Sequence variants of a minibinder against a transglutaminase domain-containing protein

The target is a transglutaminase domain-containing protein, used here with this sequence: MIQTHRTPQQVQHFLDSLPYNWEKPKETLRSFRGVIATGTAHCLEAAITAAVILERRGYPPLLLSLESADKLDHVVYLFKHNGRWGTIARSREAGLHGRKPVFRTVRDLVLSYVEPYVDFTGRLTGYGVGNLYDLGNYDWRFSPRNVWKVEKYLLKMPHKTYHMSKRRYEQVLRRYKAFRGEDPAAPVNYYDSRPTWMGNPNIPSPPIPKKLFREIRSS

The starting minibinder is: MSLAEDLEEAMESVEYTGDVDEFESMLEFTIAVLRKVPEKLSKRDLRRLRRYFRELVPVMLERIEDPEMRARTEEYAREAERLFEEVLRR

Computed backbone of the complex, before any changes:
Amino acid sequence: MIQTHRTPQQVQHFLDSLPYNWEKPKETLRSFRGVIATGTAHCLEAAITAAVILERRGYPPLLLSLESADKLDHVVYLFKHNGRWGTIARSREAGLHGRKPVFRTVRDLVLSYVEPYVDFTGRLTGYGVGNLYDLGNYDWRFSPRNVWKVEKYLLKMPHKTYHMSKRRYEQVLRRYKAFRGEDPAAPVNYYDSRPTWMGNPNIPSPPIPKKLFREIRSS
Amino acid sequence: MSLAEDLEEAMESVEYTGDVDEFESMLEFTIAVLRKVPEKLSKRDLRRLRRYFRELVPVMLERIEDPEMRARTEEYAREAERLFEEVLRR
Repeated sequence: MIQTHRTPQQVQHFLDSLPYNWEKPKETLRSFRGVIATGTAHCLEAAITAAVILERRGYPPLLLSLESADKLDHVVYLFKHNGRWGTIARSREAGLHGRKPVFRTVRDLVLSYVEPYVDFTGRLTGYGVGNLYDLGNYDWRFSPRNVWKVEKYLLKMPHKTYHMSKRRYEQVLRRYKAFRGEDPAAPVNYYDSRPTWMGNPNIPSPPIPKKLFREIRSS
Repeated sequence: MSLAEDLEEAMESVEYTGDVDEFESMLEFTIAVLRKVPEKLSKRDLRRLRRYFRELVPVMLERIEDPEMRARTEEYAREAERLFEEVLRR
């Protein structure tokens, strides 16, 4: 039972231990109850789980939505510790995992995601902060059902625009392609580590199931 | 949320970090807004942003060591300044 008190770092370690939820055969958006029951989580499920656990430690349930040009958005749990911003995240990509609470502003934290977000189709185009208290009486914490209202809320809330320069985007994309070659399902292990703000850079991307690997390759 | 606030935050982030790549991104963002949707900025916002821009650009250009990159980035900065002047005259 996760009723023990946990720090942001301890929550990140717990989430890193979970198998990634690739949403096969069916899309899900589980509450904390569902994540504990299934033992898996995708990015938004992990963010909700972190919010439930750390709410008991006085952290407001803040989520950071990162928008992509290809509409494959990423959601992370956002927290403030000693006046500095950090994140807890579970992702298919190691570079999109959590951040140490070392950032003065949310925007400065978001800048650490700009280059890791670049892949064959995606790049960061915007970001927004949601507060799950805005959902009022809706049970995003313990519902036995998918909590789709959380996703609808995140899609409707305001986002700020981010613009990556064309030259930088093309440079980063070329490095990404050179690393990946013609195998888009291969794990992305190359990112410059920034020890002052990158979470655990040694945590590998979760292994891609063989069936999903063929699906990704054919898209 | 307003594009004026988004532009100002981009400039503040560049000033705080000194990041040359973010400086290029900020310049392209500024140019895109002034070319495509200048009506989303009030004249008061335009004057405030232009003042900040003028203070920031010389400092950031000096941080660019590569002469080719500096020249290219300076060209973007001149285009942004031209657009500020054009929009403010309207």

All structures and binding changes described here are computational predictions, not experimental observations.

The first step combines E24G and S25A in the binder's second helix, and the variant is expected to be a much weaker binder than the start. E24 had rested against target S165 and formed a salt bridge with target R167, while S25 hydrogen-bonded to the backbone of S165. Neither replacement has a side chain able to make those polar contacts, and glycine also tends to destabilize a helix. The variant has no reliable placement on the target, and either change could be responsible. The starting design remains the current lead.

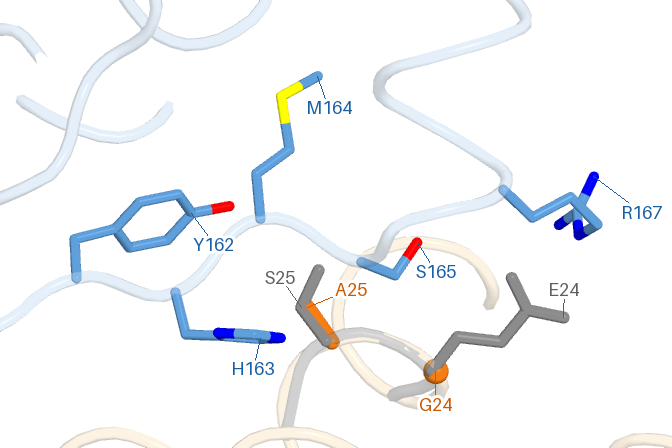
E24G and S25A are laid onto the starting pose near target S165 and R167, with old side chains in gray, new ones in orange and target residues in blue. Only one of the repeated predictions is pictured each time, with dashes for its possible hydrogen bonds; a bond that most other predictions lack is treated as absent in the text.

Next, L3I, S13Y and Y16K, all in the first helix, give a better predicted binder. S13 offered only a hydrogen bond to target D108; the tyrosine keeps that bond and also lies against target R107 and L111. Y16 had leaned on target R104 and D108, whereas the lysine only grazes T105 and D108. Binder position 3 hardly reaches target T161 with either side chain. The extra surface covered by Y13 is a plausible source of the gain, though the changes are not separated, and a potentially repulsive approach of binder D21 to target E115 also disappears. All three changes carry forward.

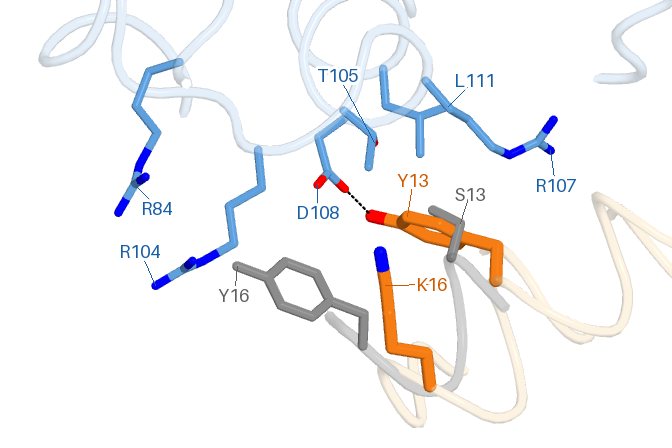
S13Y and Y16K are shown with target R104, T105, R107, D108 and L111.

With K16R alone, the design is expected to be a stronger binder again. Where the lysine made only glancing contact, the arginine forms a salt bridge with target D108 and lies along target R104. Its longer reach and flat guanidinium group probably explain this, since arginines can stack despite their shared charge. The gain comes even though binder Y13 loses its hydrogen bond to D108. This variant becomes the current lead.

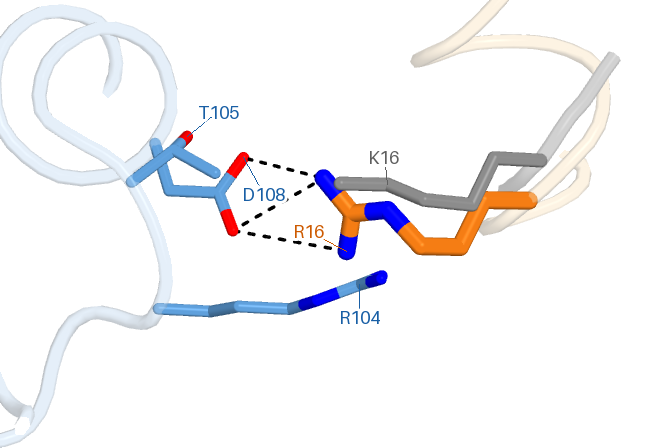
K16R is shown with target R104, T105 and D108.

D21R, in the second helix, makes a far poorer predicted binder. The aspartate had paired with target R167 and rested against target R168. An arginine brings positive charge up to both, so repulsion in place of attraction is the likely reason that no convincing complex emerges. The current lead keeps D21.

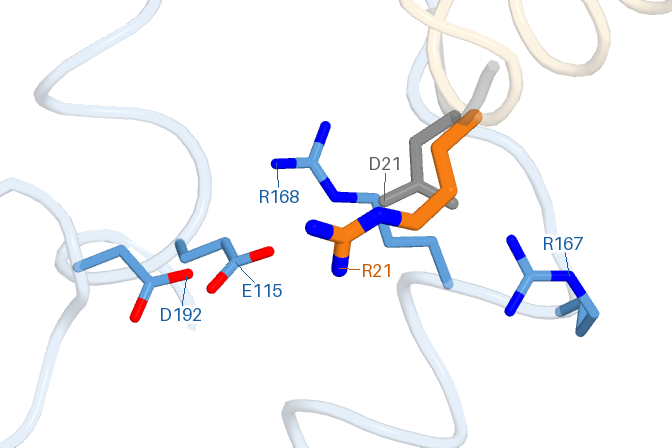
D21R is overlaid on the lead's pose beside target E115, R167 and R168.

The combination of M1Q, E9Y and E22Y is expected to be a much weaker binder and is set aside. In the lead, the binder's N-terminal M1 touches target P158 and K160, and E9 in the first helix forms a salt bridge with K160. E22, in the second helix, lies against target L111 and Y162, hydrogen-bonds to Y162 and pairs with target R168. The tyrosines remove two negative charges and add bulk, but without a dependable pose the damage cannot be traced to one position.

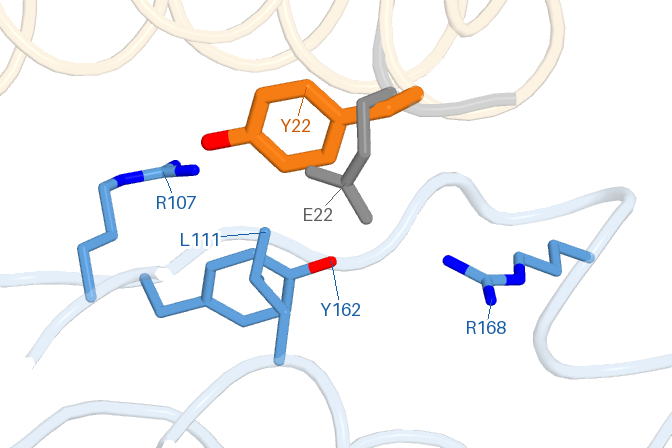
E22Y is overlaid on the lead's pose among target R107, L111, Y162 and R168.

E22D on its own yields a much poorer predicted binder. The aspartate keeps the salt bridge to target R168 but loses the hydrogen bond to Y162 and the close fit against L111 and Y162. Binder E24 also stops resting on target S165 and R167, and a restored hydrogen bond from binder Y13 to target D108 does not compensate. Charge alone is apparently not enough here: the glutamate's extra methylene seems to let one side chain reach all three partners. E22 stays.

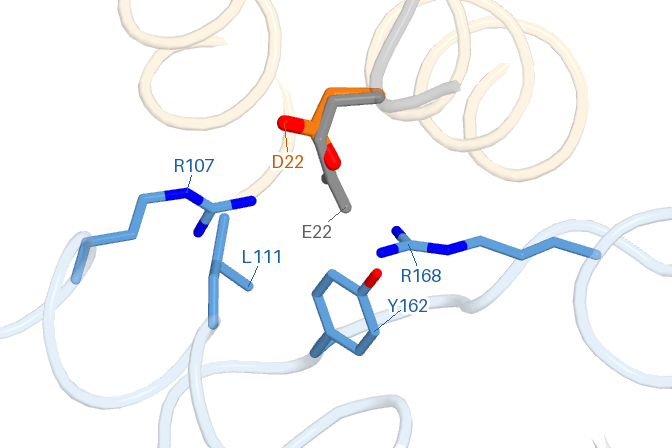
E22D is shown with target R107, L111, Y162 and R168.

The next step brings A10S, S25E and F29D, and the result is expected to be a far weaker binder. Binder A10 only brushed target R107, but S25 hydrogen-bonded to the target backbone at H163 and S165, and F29 covered target T161 and H163. A glutamate may be too long for the serine's place against the backbone, and an aspartate cannot supply the flat surface of a ring. These remain inferences, as the variant finds no trustworthy position on the target. The lead is unchanged.

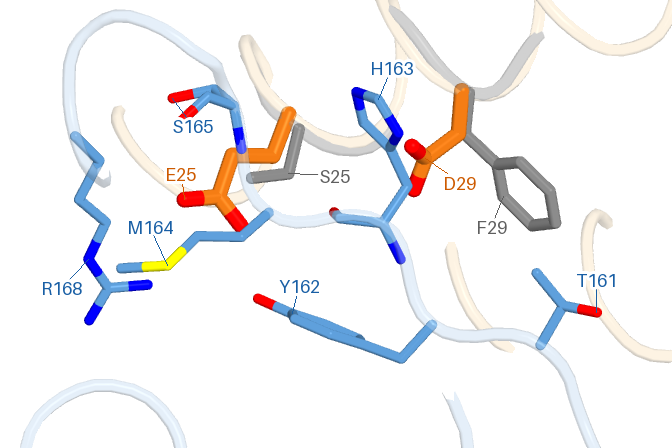
S25E and F29D are laid onto the lead's pose along target T161 to S165 and R168.

D6R with E28R also gives a far poorer predicted binder. D6, in the first helix, had lain against target K160 and bonded to the backbone of T161. E28, in the second, had hydrogen-bonded to target H163 and the backbone of K166. The binder now adopts a different pose, with R6 bonding to the backbone of target K71, and R28 touching target A69 and D70 and bonding to the backbone of T121, close to the positive R123. Presumably one or both acids help hold the original register. Neither change is kept.

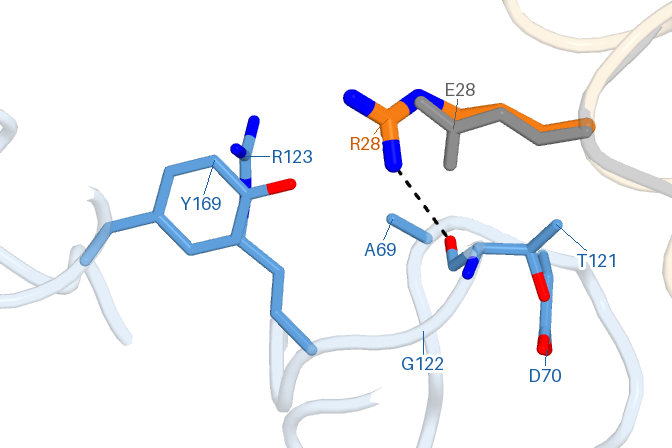
E28R is shown near target A69, D70, T121 and R123, with the lead superimposed on the variant's pose.

After Y13E and R16N, the design is expected to be a much weaker binder. E13 still touches target L111, but it puts a negative charge beside target D108, where the ring had rested. The short N16 makes no lasting contact, giving up both the salt bridge to D108 and the contact with target R104. Binder E22 and E24 also lose some packing. This acidic spot seems to need quite different partners from the basic patch around target R167, and the lead retains Y13 and R16.

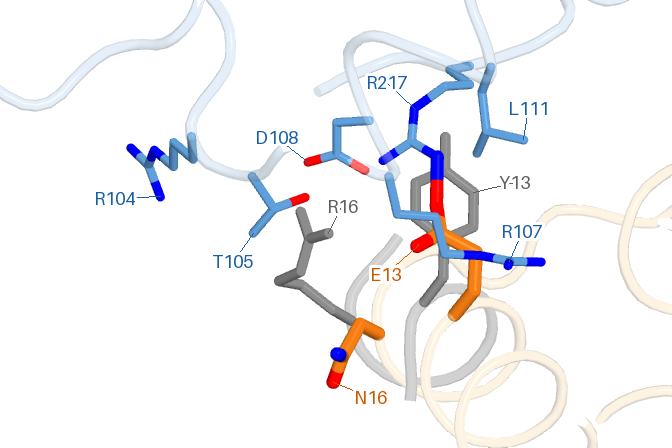
Y13E and R16N are shown with target R104, R107, D108 and L111.

Changing E22G, E24K and R72Y together produces a far poorer predicted binder, with no credible pose. Glycine removes the side chain that engaged target L111, Y162 and R168, and lysine reverses the charge that paired with target R167. Binder R72, in the fourth helix, sat against that same arginine, so a tyrosine might relieve some repulsion, but any such benefit is hidden in this combination. The current lead stands.

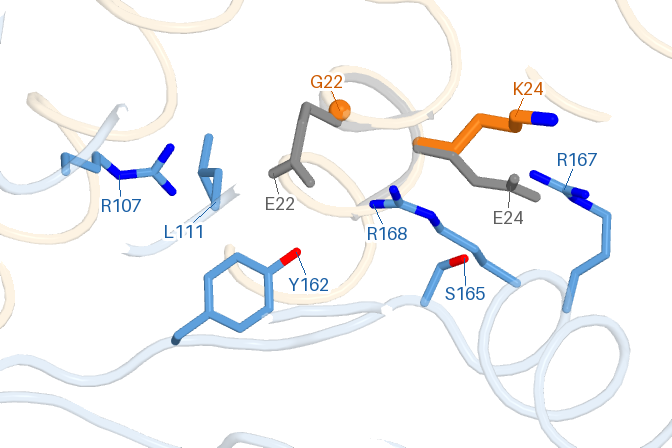
E22G and E24K are overlaid on the lead's pose with target L111, Y162, S165, R167 and R168.

The variant with I3N, S25D and Y52K is expected to be a much weaker binder and is dropped. Locally, D25 looks well accommodated: it keeps the serine's bond to the backbone of target S165, loses the one to H163, and adds hydrogen bonds to Y162 and S165, contact with M164 and a salt bridge to R168. N3 remains marginal, and position 52, in the binder's third helix, has no steady contact either way. Binder E9, E22 and E24 each lose some packing, which may mean the aspartate displaces its neighbors, but the contacts do not really explain so large a loss.

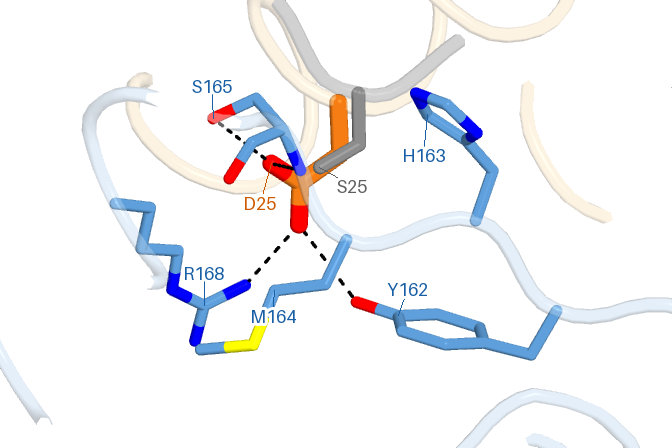
S25D is shown with target Y162, H163, M164, S165 and R168.

E9Y, A10S and F29D together make a much poorer predicted binder. E9 had lain against target R107 and K160 and paired with the lysine, A10 had skimmed R107, and F29 had covered target T161 and H163. The variant cannot be placed with confidence. Each change has appeared in an earlier unfavorable combination, but none alone, so the cause stays open and the lead stays as it is.

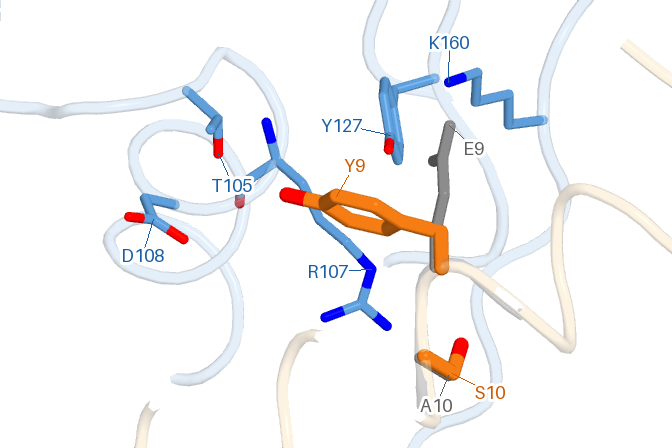
E9Y and A10S are laid onto the lead's pose near target R107, D108, Y127 and K160.

F29H by itself leaves predicted binding about the same. Histidine lies against target T161 and H163 as phenylalanine did, suggesting that a flat ring serves here even when it is polar. Elsewhere, binder D6 gains a hydrogen bond to T161, while M1 and E9 loosen from target K160 and S25 loses its bond to the H163 backbone. With no clear advantage, the lead keeps F29.

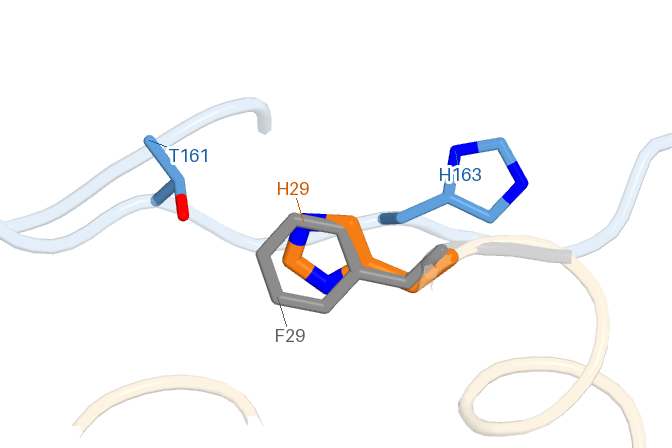
F29H is shown with target T161 and H163.

With I3V, E9W and F29L, the design is expected to be a far weaker binder, and it is not retained. I3 was only at the fringe of target T161, so the other changes are the likelier causes. Tryptophan replaces the salt bridge to target K160 with a large ring near R107, and leucine removes the aromatic face from target T161 and H163. There is no reliable complex to show which matters more.

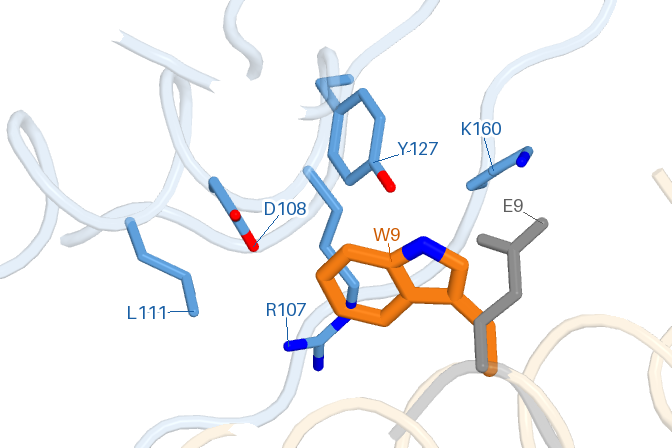
E9W is overlaid on the lead's pose among target R107, L111, Y127 and K160.

E9N with Y52R gives a better predicted binder, and both changes are kept. The asparagine only grazes target R107 and K160, giving up the glutamate's packing and salt bridge, and R52 makes no steady target contact, like the tyrosine before it. Binder D6 settles against target T161, while S25 loses its bond to the backbone of target H163. These contacts do not readily account for the gain, and neither change can be credited alone. They do suggest that the E9 salt bridge is dispensable, so if tyrosine and tryptophan hurt at this position, bulk is the more likely reason.

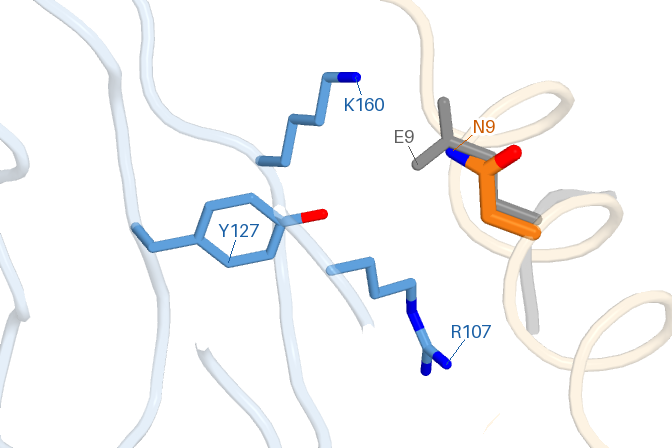
E9N is shown with target R107, Y127 and K160.

The best design overall carries L3I, E9N, S13Y, Y16R and Y52R relative to the start, and is expected to be a much stronger binder than that design. Its sequence is: MSIAEDLENAMEYVERTGDVDEFESMLEFTIAVLRKVPEKLSKRDLRRLRRRFRELVPVMLERIEDPEMRARTEEYAREAERLFEEVLRR

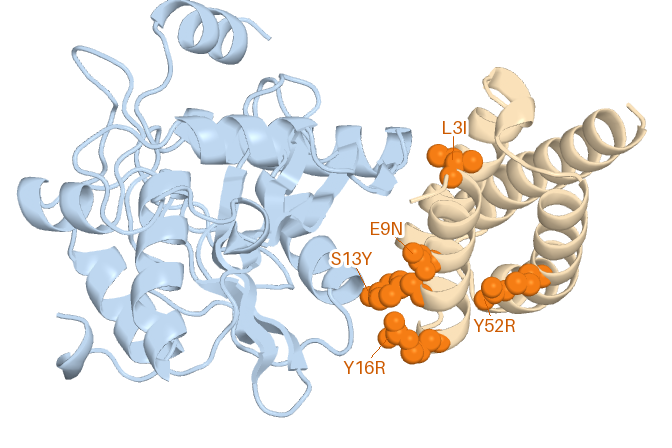
The whole final complex is shown with the target in pale blue, the binder in pale orange and the side chains that differ from the start as orange spheres.

The predictions favor a binder that presents two kinds of surface to this target. Toward the stretch from target T161 to R168, the second helix should be acidic, with D21 and E24 pairing with target R167, and a full-length glutamate at 22 reaching target L111, Y162 and R168. Single changes support D21 and E22 directly. Binder D6, S25 and E28 hydrogen-bond to the target backbone and appear worth keeping, though their evidence, like that for E24, comes from combined changes. Position 29 does about equally well with a phenylalanine or histidine ring.

Toward target D108 and L111, the predictions favor a first helix with tyrosine at 13 and arginine, in preference to lysine, at 16. A modest neutral side chain is acceptable at 9. The things to avoid are reversing the charge at 21 and shortening E22 and, less certainly, placing positive residues at 6, 24 or 28, acids at 13, 25 or 29, or large aromatic rings at 9.